# Replacement trials on a minibinder for a CATRA system-associated protein

The target is a CATRA system-associated protein from Streptomycetaceae, possibly a single domain of it. Its site is a mostly helical surface, with nonpolar side chains bordered by charged ones.

Target sequence: MAGVDVHVVLTTLENLGGWRMRDDRAWWEVGTALDELRVAVDRDDRDALRAAHRALAFLTPGGARAEPGPAGIPPHLRAQRDLLLNDLAALAAEEAAGDVRHGDSGR

Starting 72-residue minibinder: SKFEEILREFAQFFEYFARHFRRRYERRNRRAERKGKKKKYSKAELERLAAKELEKFYRSFLSDMLERLFSA

Backbone model:
């Protein structure tokens, strides 16, 4: 499996900063998906990254059902999101810049 | 106090981010060594790069966090 396009993950994470959720339970579910993304990034595991991104994307507030709620992103989840953005942006830049990877016979 | 709790939280974020940026460069060095190559970053380079990224990142994070608290 080729995994997921890092730019798709970056877009979801960028949008996450503006999500408004119904309650803390909804944010807890988001936190679980962010934990999975963190693990996938740290392991350099593109299949895990795809799975974690899919889990996060499923939590996107529905347009028609998204109420203007009081629950913006909690600070600790913003911290996780911001670090993931930073790491994935760096990864995307490395992939665009070169191919000096060891054992790089297939991408 | 509430003020002391806020300051402690900011310090915890700072330490969390500092560890993160240091680990980034350490991972790159470990990857190079697994490939039989020399470390990509000296200790001095690692500390300098991590500190520079941390400073910029943390200021942006605090600015956004304070803005949200003020707007709530």
């Amino acid at each position: 499996m080729a995994g997921v396009d890092v730019h798709v993950v970056l877009t979801t994470l960028e949008n996450l900063g503006g999500w408004r959720m119904r309650d803390d339970r909804a944010w807890w579910e988001v936190g679980t998906a962010l934990d999975e993304l963190r693990v996938a990034v740290d392991r350099d595991d593109r299949d895990a990254l795809r799975a974690a991104h899919r889990a996060l994307a499923f939590l996107t507030p529905g347009g028609a059902r998204a109420e203007p709620g009081p629950a913006g992103i909690p600070p600790h989840l913003r911290a996780q999101r911001d670090l993931l953005l930073n790491d994935l942006a760096a990864l995307a830049a490395e992939e665009a810049a070169g191919d000096v990877r060891h054992g790089d016979s297939g991408r | 106090s509430k003020f002391e709790e806020i300051l402690r939280e900011f310090a915890q974020f700072f330490e969390y981010f500092a560890r993160h940026f240091r680990r980034r460069y350490e991972r790159r060095n470990r990857r190079a060594e697994r490939k039989g190559k020399k470390k990509k970053y000296s200790k001095a380079e690692l500390e300098r790069l991590a500190a520079k990224e941390l400073e910029k990142f943390y200021r942006s994070f605090l600015s956004d966090m304070l803005e949200r608290l003020f707007s709530a």

All structures and effects on binding here are computed, and none is measured.

At the start, two binder helices cover target Pro75, Ala79 and Leu83. Helix 1 supplies Phe13, Tyr16, Phe17, His20 and Phe21, and helix 2 supplies Phe57, Phe61 and Met65. Binder Arg24, Arg28 and Asp64 form salt bridges with target Asp87, Glu94 and Arg78, respectively. Every replacement is made in the best binder so far, called the reference.

## Trial 1: p.Arg27Gly

Binder Arg27, in helix 1, only grazes target Asp42. The p.Arg27Gly variant is predicted to bind far less tightly than the reference. No reliable binding pose emerges. So faint a contact hardly explains this, though losing positive charge and helix stability may matter in this background.

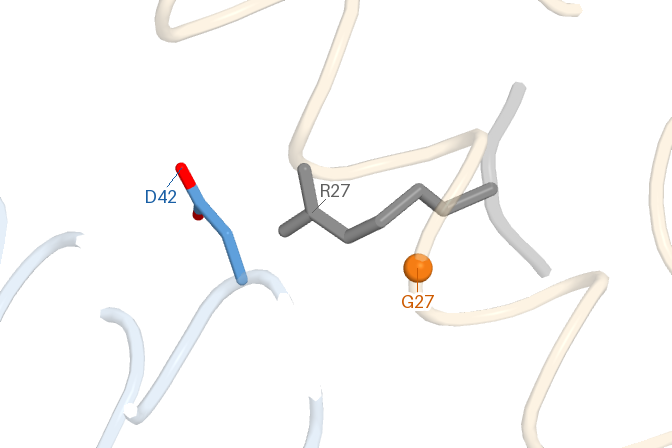
Replacement p.Arg27Gly beside target Asp42, with the old side chain gray, the new one orange and target residues blue. The close-ups each come from a single predicted structure, whose polar contacts are dashed; some don't hold up in repeat predictions, and the text doesn't count them.

## Trial 2: p.Phe13Tyr, p.Phe17Tyr, p.Phe21Tyr, p.Arg27Tyr

Along helix 1, Phe13 rests on target Pro75, His76 and Ala79, Phe17 on target Ala79 and Leu83, and Phe21 on target Leu83 and Asn86. Arg27 brushes target Asp42. Compared with the reference, the binder carrying four new tyrosines shows a large loss of predicted affinity. It has no dependable placement. Burying hydroxyl groups on a nonpolar patch may be costly, but no replacement is isolated.

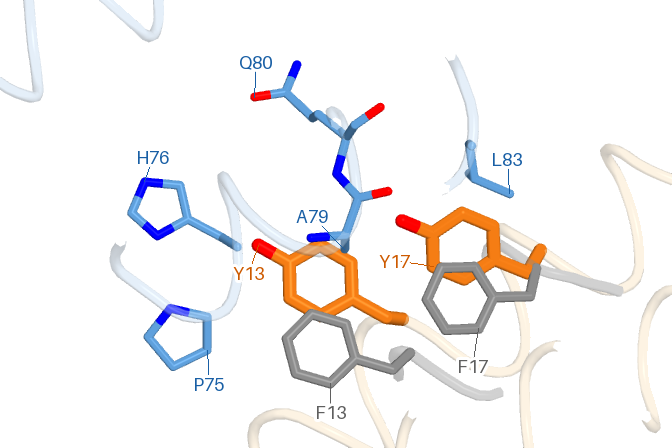
Replacements p.Phe17Tyr and p.Phe13Tyr, laid onto the earlier pose, with target Pro75, His76, Ala79, Gln80 and Leu83.

## Trial 3: p.Arg23Glu

Binder Arg23, in helix 1, makes marginal contact with target Asp42. With p.Arg23Glu in the binder, predicted affinity falls sharply. The bound arrangement becomes uncertain. Reversing the charge near an aspartate plausibly turns attraction into repulsion.

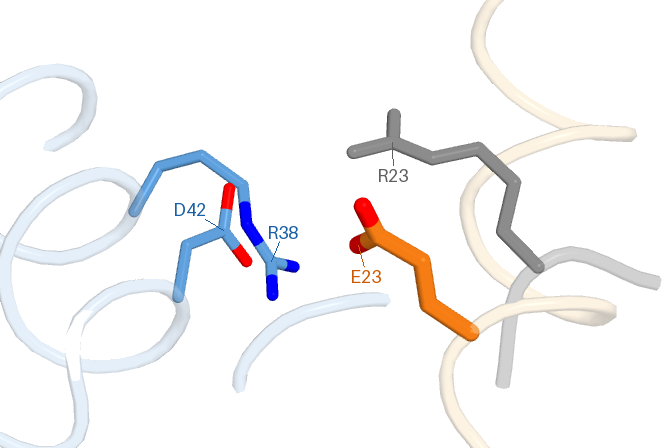
Replacement p.Arg23Glu near target Arg38 and Asp42.

## Trial 4: p.Glu55Pro, p.Phe57Trp

In helix 2, Glu55 has no lasting target contact, while Phe57 lies against target Asp82 and Leu83. The computed consequence for complex formation is a large loss. No convincing pose remains, and this trial cannot separate the proline's effect from that of the larger ring.

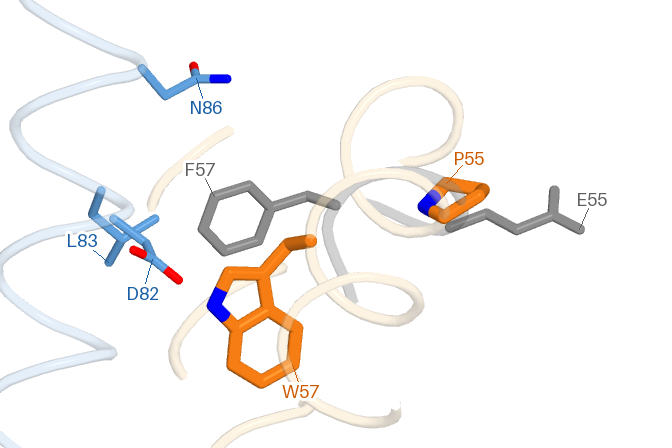
Replacements p.Phe57Trp and p.Glu55Pro, laid onto the earlier pose, with target Asp82, Leu83 and Asn86.

## Trial 5: p.Phe21Leu

Binder Phe21 covers target Leu83 and Asn86. The modelled complex bearing p.Phe21Leu is likely far looser than with the reference. Its geometry is unresolved. Leucine is also nonpolar, but the starting arrangement may depend on the broader surface of the ring.

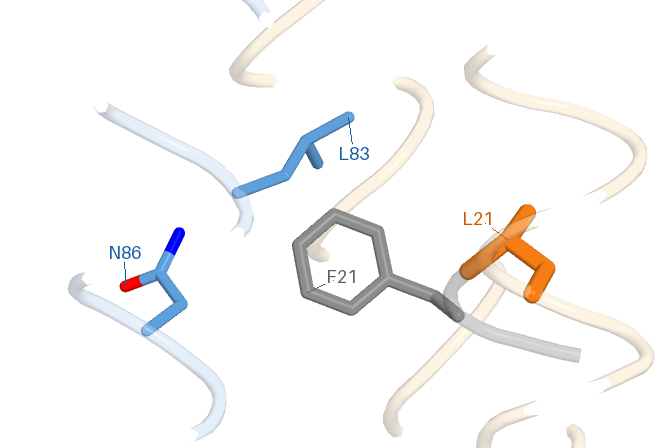
Replacement p.Phe21Leu beside target Leu83 and Asn86.

## Trial 6: p.Phe57Trp

Binder Phe57, which contacts target Asp82 and Leu83, now changes alone. The variant's affinity is estimated to be far lower than that of the reference. No trustworthy pose results, perhaps because the indole fits poorly in this version of the interface. The tryptophan alone is enough for a loss like that in trial 4.

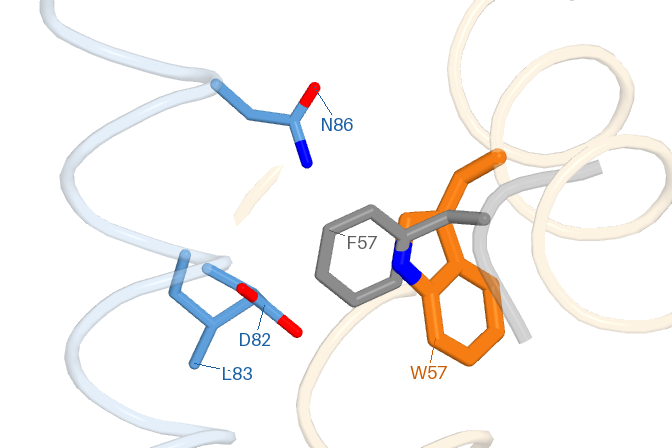
Replacement p.Phe57Trp beside target Asp82, Leu83 and Asn86.

## Trial 7: p.Phe21Leu, p.Arg22Pro, p.Arg28Lys, p.Phe57Val

Binder Phe21 and Phe57 share target Leu83, binder Arg28 pairs with target Glu94, and binder Arg22 has no regular partner on the target. The variant is predicted to bind far less tightly than the reference. It cannot be placed reliably. Shrinking both rings may leave target Leu83 poorly covered, though any of the four replacements could contribute.

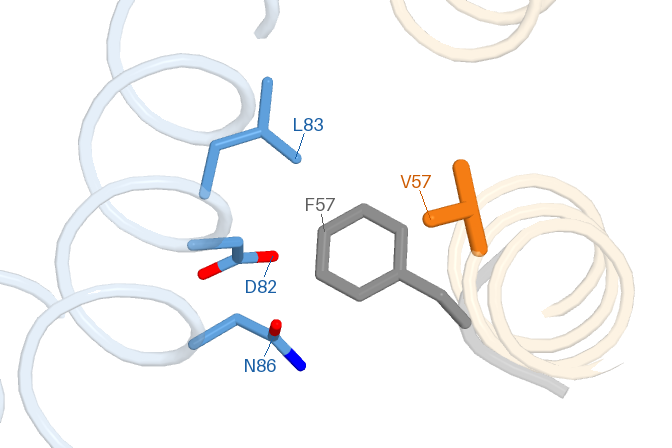
Replacement p.Phe57Val, laid onto the earlier pose, with target Asp82, Leu83 and Asn86.

## Trial 8: p.Phe13Met

Binder Phe13 spans target Pro75, His76 and Ala79. Compared with the reference, the binder carrying p.Phe13Met shows a large loss of computed affinity. No clear binding mode survives. A flexible methionine probably substitutes poorly for a flat, rigid ring here.

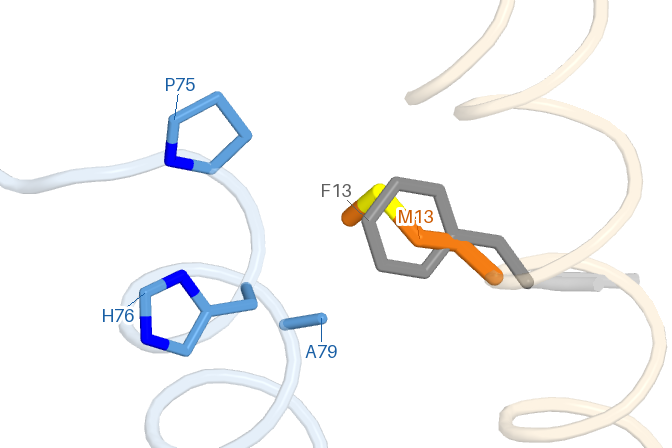
Replacement p.Phe13Met beside target Pro75, His76 and Ala79.

## Trial 9: p.Phe17Trp

Binder Phe17 sits centrally, on target Ala79 and Leu83. When p.Phe17Trp goes into the binder, predicted affinity drops steeply. The pose becomes ill defined, suggesting that this space suits phenylalanine better than a bulkier double ring.

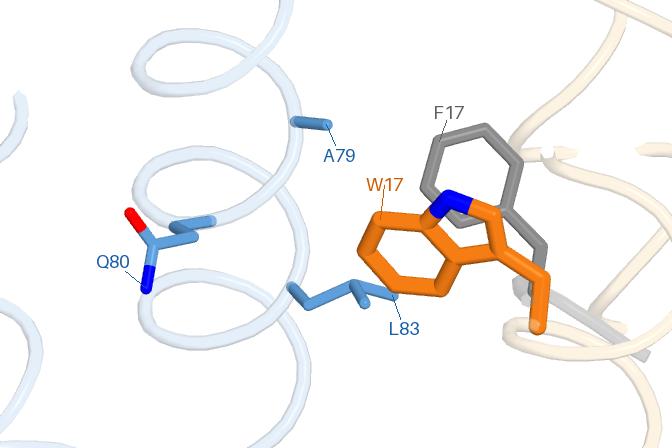
Replacement p.Phe17Trp, laid onto the earlier pose, with target Ala79, Gln80 and Leu83.

## Trial 10: p.Ser60Arg

The reference is still the starting design, whose Ser60 in helix 2 makes no persistent target contact. For complex formation, the predicted consequence of p.Ser60Arg is a gain. Arg60 has no steady partner either, so contacts do not explain it. Longer-range attraction to the acidic site or better helix formation may help. This variant becomes the reference.

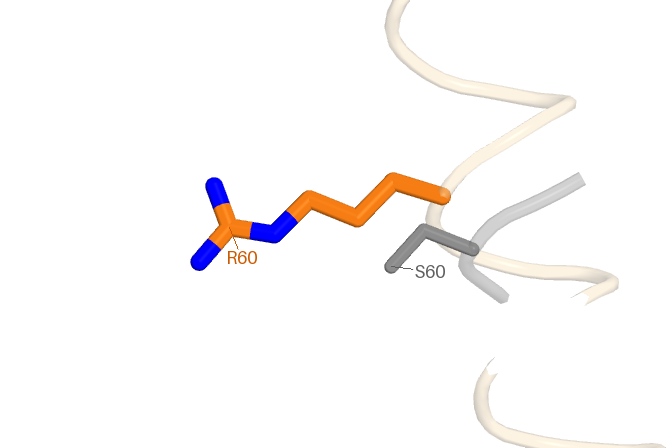
Replacement p.Ser60Arg, with no target residue near enough to draw.

## Trial 11: p.Gln12Leu

Binder Gln12, in helix 1, does not consistently touch the target. The modelled complex bearing p.Gln12Leu is likely much looser than with the reference. No credible pose is found, and the contacts offer no explanation.

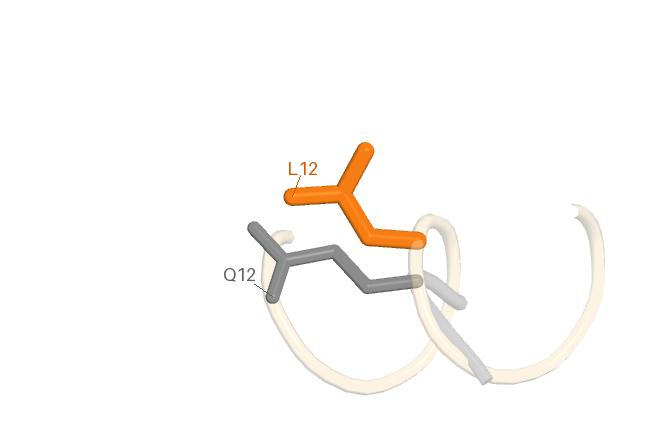
Replacement p.Gln12Leu, laid onto the earlier pose, with no target residue near enough to draw.

## Trial 12: p.Phe13His, p.Tyr16Phe, p.Phe17Val, p.Phe21Tyr

These four helix 1 aromatics together cover target Pro75, His76, Ala79, Leu83 and Asn86. The variant's affinity is estimated to be far below that of the reference. Its position on the target is uncertain. Added polarity at binder positions 13 and 21 and lost bulk at 17 are possible causes that cannot be told apart.

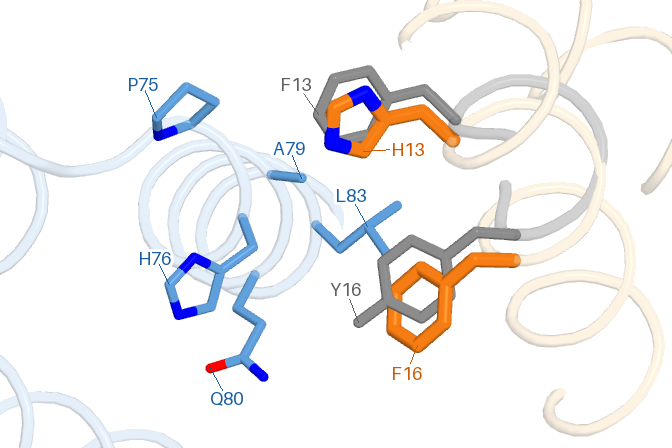
Replacements p.Phe13His and p.Tyr16Phe, laid onto the earlier pose, with target Pro75, His76, Ala79, Gln80 and Leu83.

## Trial 13: p.Phe57Trp

In the reference carrying Arg60, Phe57 touches target Asp82, Leu83 and Asn86. The p.Phe57Trp variant is predicted to bind far less tightly. Again there is no reliable pose, so binder Arg60 alone does not appear to make the larger ring acceptable.

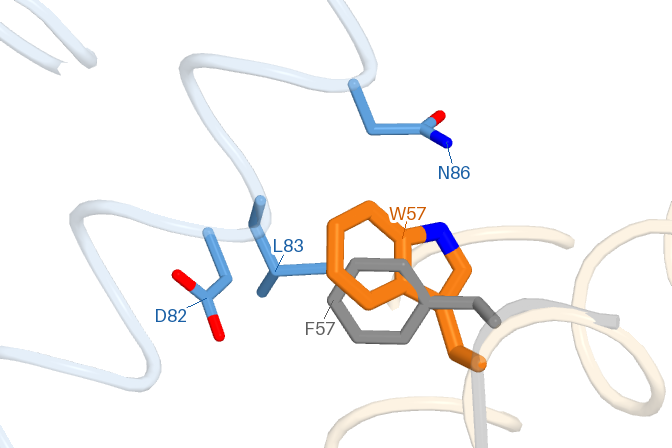
Replacement p.Phe57Trp, laid onto the earlier pose, near target Asp82, Leu83 and Asn86.

## Trial 14: p.Phe21Leu, p.Arg22Pro

Binder Phe21 lies on target Leu83 and Asn86, while its helix 1 neighbor Arg22 has no stable target contact. Compared with the reference, the binder carrying both replacements shows a large gain in predicted affinity, and both are carried forward.

The pose shifts. Leu21 only brushes target Leu83, and Pro22 makes no lasting contact. Binder Glu9 now rests on target Pro75 and hydrogen-bonds to the backbone and side chain of target His76. Binder Phe13 leaves target Pro75, and binder Tyr16 and His20 leave target Leu83.

Proline lacks the backbone NH used in helical hydrogen bonding, so it may bend helix 1 and reseat it. Since p.Phe21Leu alone fares badly in trial 5, as does this pair with other replacements in trial 7, the benefit seems to depend on the surrounding sequence.

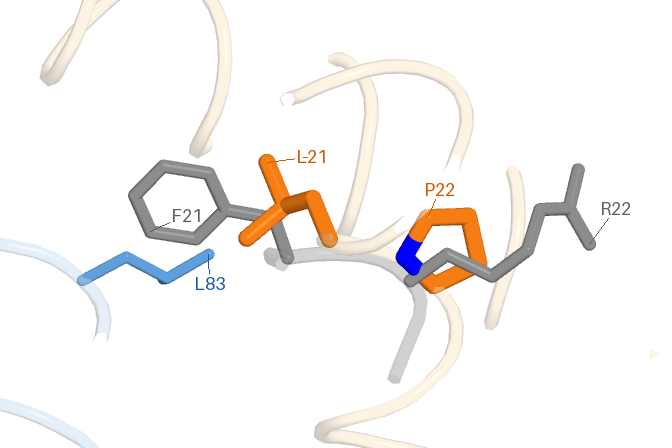
Replacements p.Phe21Leu and p.Arg22Pro near target Leu83, with the old binder laid onto the new pose.

## Trial 15: p.Arg23Glu, p.Arg27Gly, p.Phe57Ile, p.Met65Leu

Binder Arg23 now forms a salt bridge with target Asp42. Binder Arg27 pairs with target Asp42 and Asp87, touches target Val41 and Asp44, and lies near target Arg38. In helix 2, Phe57 meets target Asp82 and Leu83, and Met65 meets target Pro75. With these four replacements in the binder, predicted affinity falls.

Glu23 still touches target Asp42 and Gly27 just reaches it, but their salt bridges are gone. Ile57 contacts target Ala79 and Leu83, and Leu65 keeps target Pro75. Binder Arg19 and His20 gain polar contacts with target Asp35, while binder His20 and Arg24 lose hydrogen bonds to target Asp42 and Asn86, respectively. Poorer charge pairing is a plausible cause, though not an isolated one.

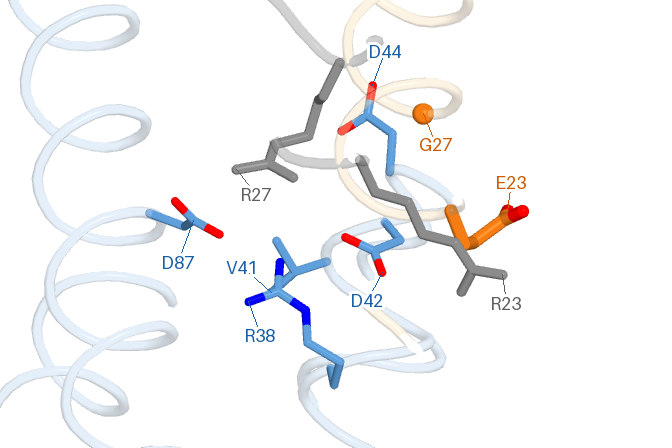
Replacements p.Arg27Gly and p.Arg23Glu with target Arg38, Val41, Asp42, Asp44 and Asp87.

## Trial 16: p.Gln12Leu, p.Phe57Trp, p.Leu66Arg, p.Arg68Tyr

Binder Gln12 now touches and hydrogen-bonds to target His76. In helix 2, Phe57 lies on target Asp82 and Leu83, Leu66 has no regular target contact, and Arg68 touches target Pro75 and hydrogen-bonds to the backbone of target Ile73. The computed effect on complex formation is a gain, and all four replacements enter the reference.

Leu12 rests against target His76, Trp57 extends its contacts to target Asn86, Tyr68 lies on target Pro75, and Arg66 finds no steady partner. Binder Arg24 gains packing against target Leu83 and Asp87, while binder Phe61 leaves target His76. Binder Asp64 loses its contact with target Pro75 and its salt bridge with target Arg78, and approaches the like-charged target Asp82.

Broader packing may outweigh the lost polar bonds, but no single replacement can take the credit. Leu12 and Trp57, each harmful earlier, may be accommodated by the shifted pose or by the accompanying changes.

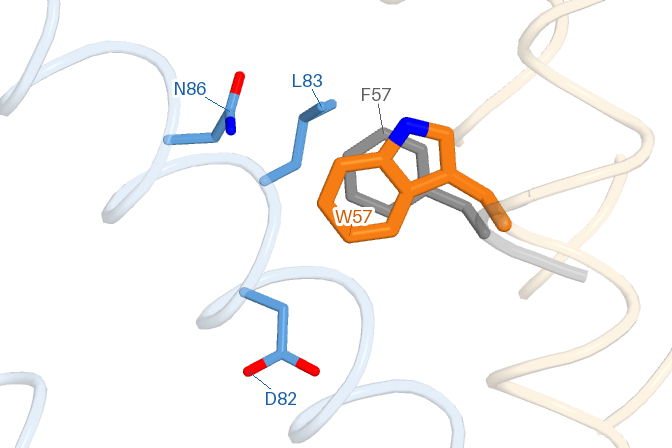
Replacement p.Phe57Trp with target Asp82, Leu83 and Asn86.

## Trial 17: p.Arg27Gly

In this reference, Arg27 only skims target Val41, Asp42 and Asp87. The modelled complex bearing p.Arg27Gly is likely about as tight as with the reference, which is retained. Gly27 has no lasting contact. Binder Tyr16 loses its hydrogen bond to target Arg38, binder Arg24 nears that same positive residue, and binder Arg31 loses its salt bridge with target Glu94. The contrast with trial 1 suggests that the remaining interface now holds the pose without Arg27.

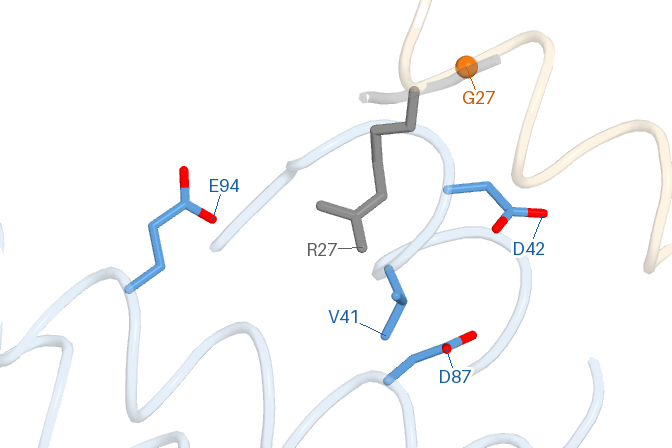
Replacement p.Arg27Gly with target Val41, Asp42, Asp87 and Glu94.

## Trial 18: p.Phe17Ile, p.His20Tyr, p.Arg60Tyr, p.Tyr68Met

Binder Phe17 covers target Ala79 and Leu83, and binder His20 touches target Arg38 and hydrogen-bonds to target Asp42. In helix 2, Arg60 now forms a salt bridge with target Asp82, and Tyr68 lies on target Pro75. The variant's affinity is estimated to be far lower than that of the reference.

Of these target partners, Ile17 keeps only Leu83, Tyr20 keeps only Arg38, Tyr60 keeps none, and Met68 retains Pro75. Binder Tyr16 gains target Leu83 as binder Arg24 leaves it, and binder Asp64 recovers its salt bridge with target Arg78. Thinner central packing and the lost bonds to two target aspartates probably outweigh the gains, in unknown shares.

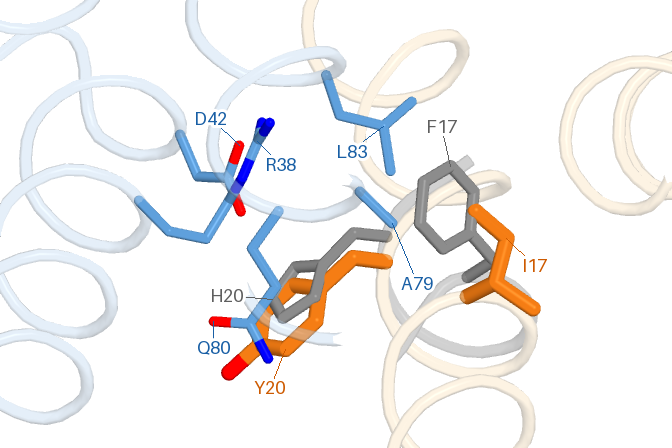
Replacements p.His20Tyr and p.Phe17Ile with target Arg38, Asp42, Ala79, Gln80 and Leu83.

## Trial 19: p.Glu55Pro

Binder Glu55, in helix 2, has no sustained target contact. The p.Glu55Pro variant is predicted to bind about as tightly as the reference, which stays unchanged. Pro55 makes no steady contact either. Proline appears tolerated here, consistent with tryptophan accounting for the loss in trial 4.

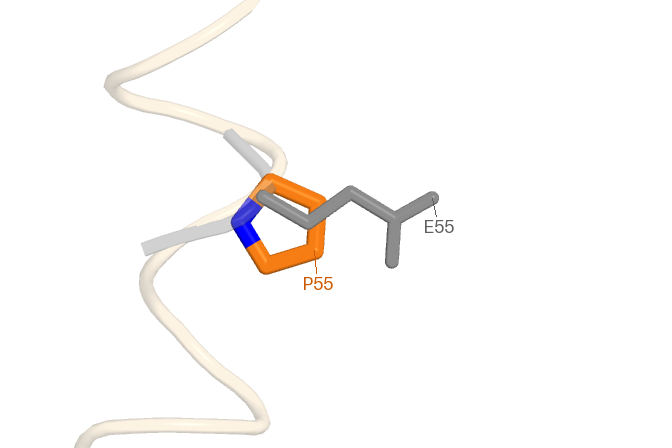
Replacement p.Glu55Pro, with no target residue near enough to draw.

## The overall best design

The best design comes from trial 16 and carries p.Gln12Leu, p.Phe21Leu, p.Arg22Pro, p.Phe57Trp, p.Ser60Arg, p.Leu66Arg and p.Arg68Tyr. It is predicted to bind far better than the start, with a confidently modelled interface.

Final sequence: SKFEEILREFALFFEYFARHLPRRYERRNRRAERKGKKKKYSKAELERLAAKELEKWYRRFLSDMREYLFSA

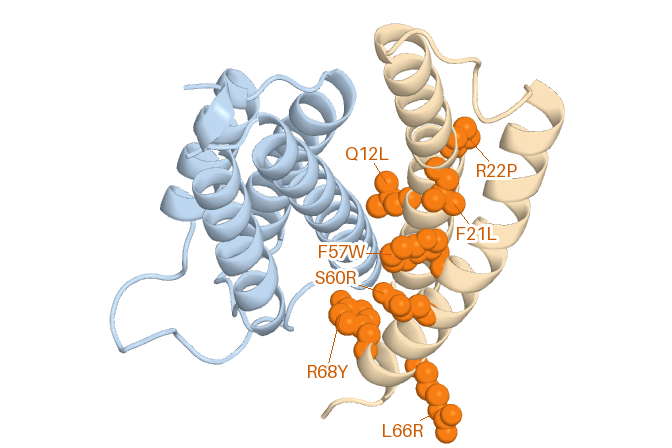
The whole final complex, with the target pale blue, the binder pale orange and side chains that differ from the start as orange spheres.

## What the predictions favor for this target

The predictions favor a nonpolar binder face over target Pro75, Ala79 and Leu83. Binder Phe13 and Phe17 cover the alanine; Phe17, Leu21 and Trp57 surround the leucine; and Phe61, Met65 and Tyr68 meet the proline. Phenylalanine is preferred at binder positions 13 and 17, where every variant tried fares much worse, although only p.Phe13Met and p.Phe17Trp are tested alone.

Around this core, the favored design matches the target's acids: binder Arg23, Arg24, Arg31 and Arg60 pair with target Asp42, Asp87, Glu94 and Asp82, respectively. Binder Glu9, Tyr16, His20 and Arg24 add hydrogen bonds to target His76, Arg38, Asp42 and Asn86, in that order.

The predictions argue against an acid at binder position 23 and against changing the central phenylalanines. Other preferences depend on context: binder Leu21 is favored only alongside Pro22 and Arg60, and Leu12 and Trp57 only after the pose shifts and together with Arg66 and Tyr68. These residues are best kept as a set, since moving one alone into another background can erase the predicted binding.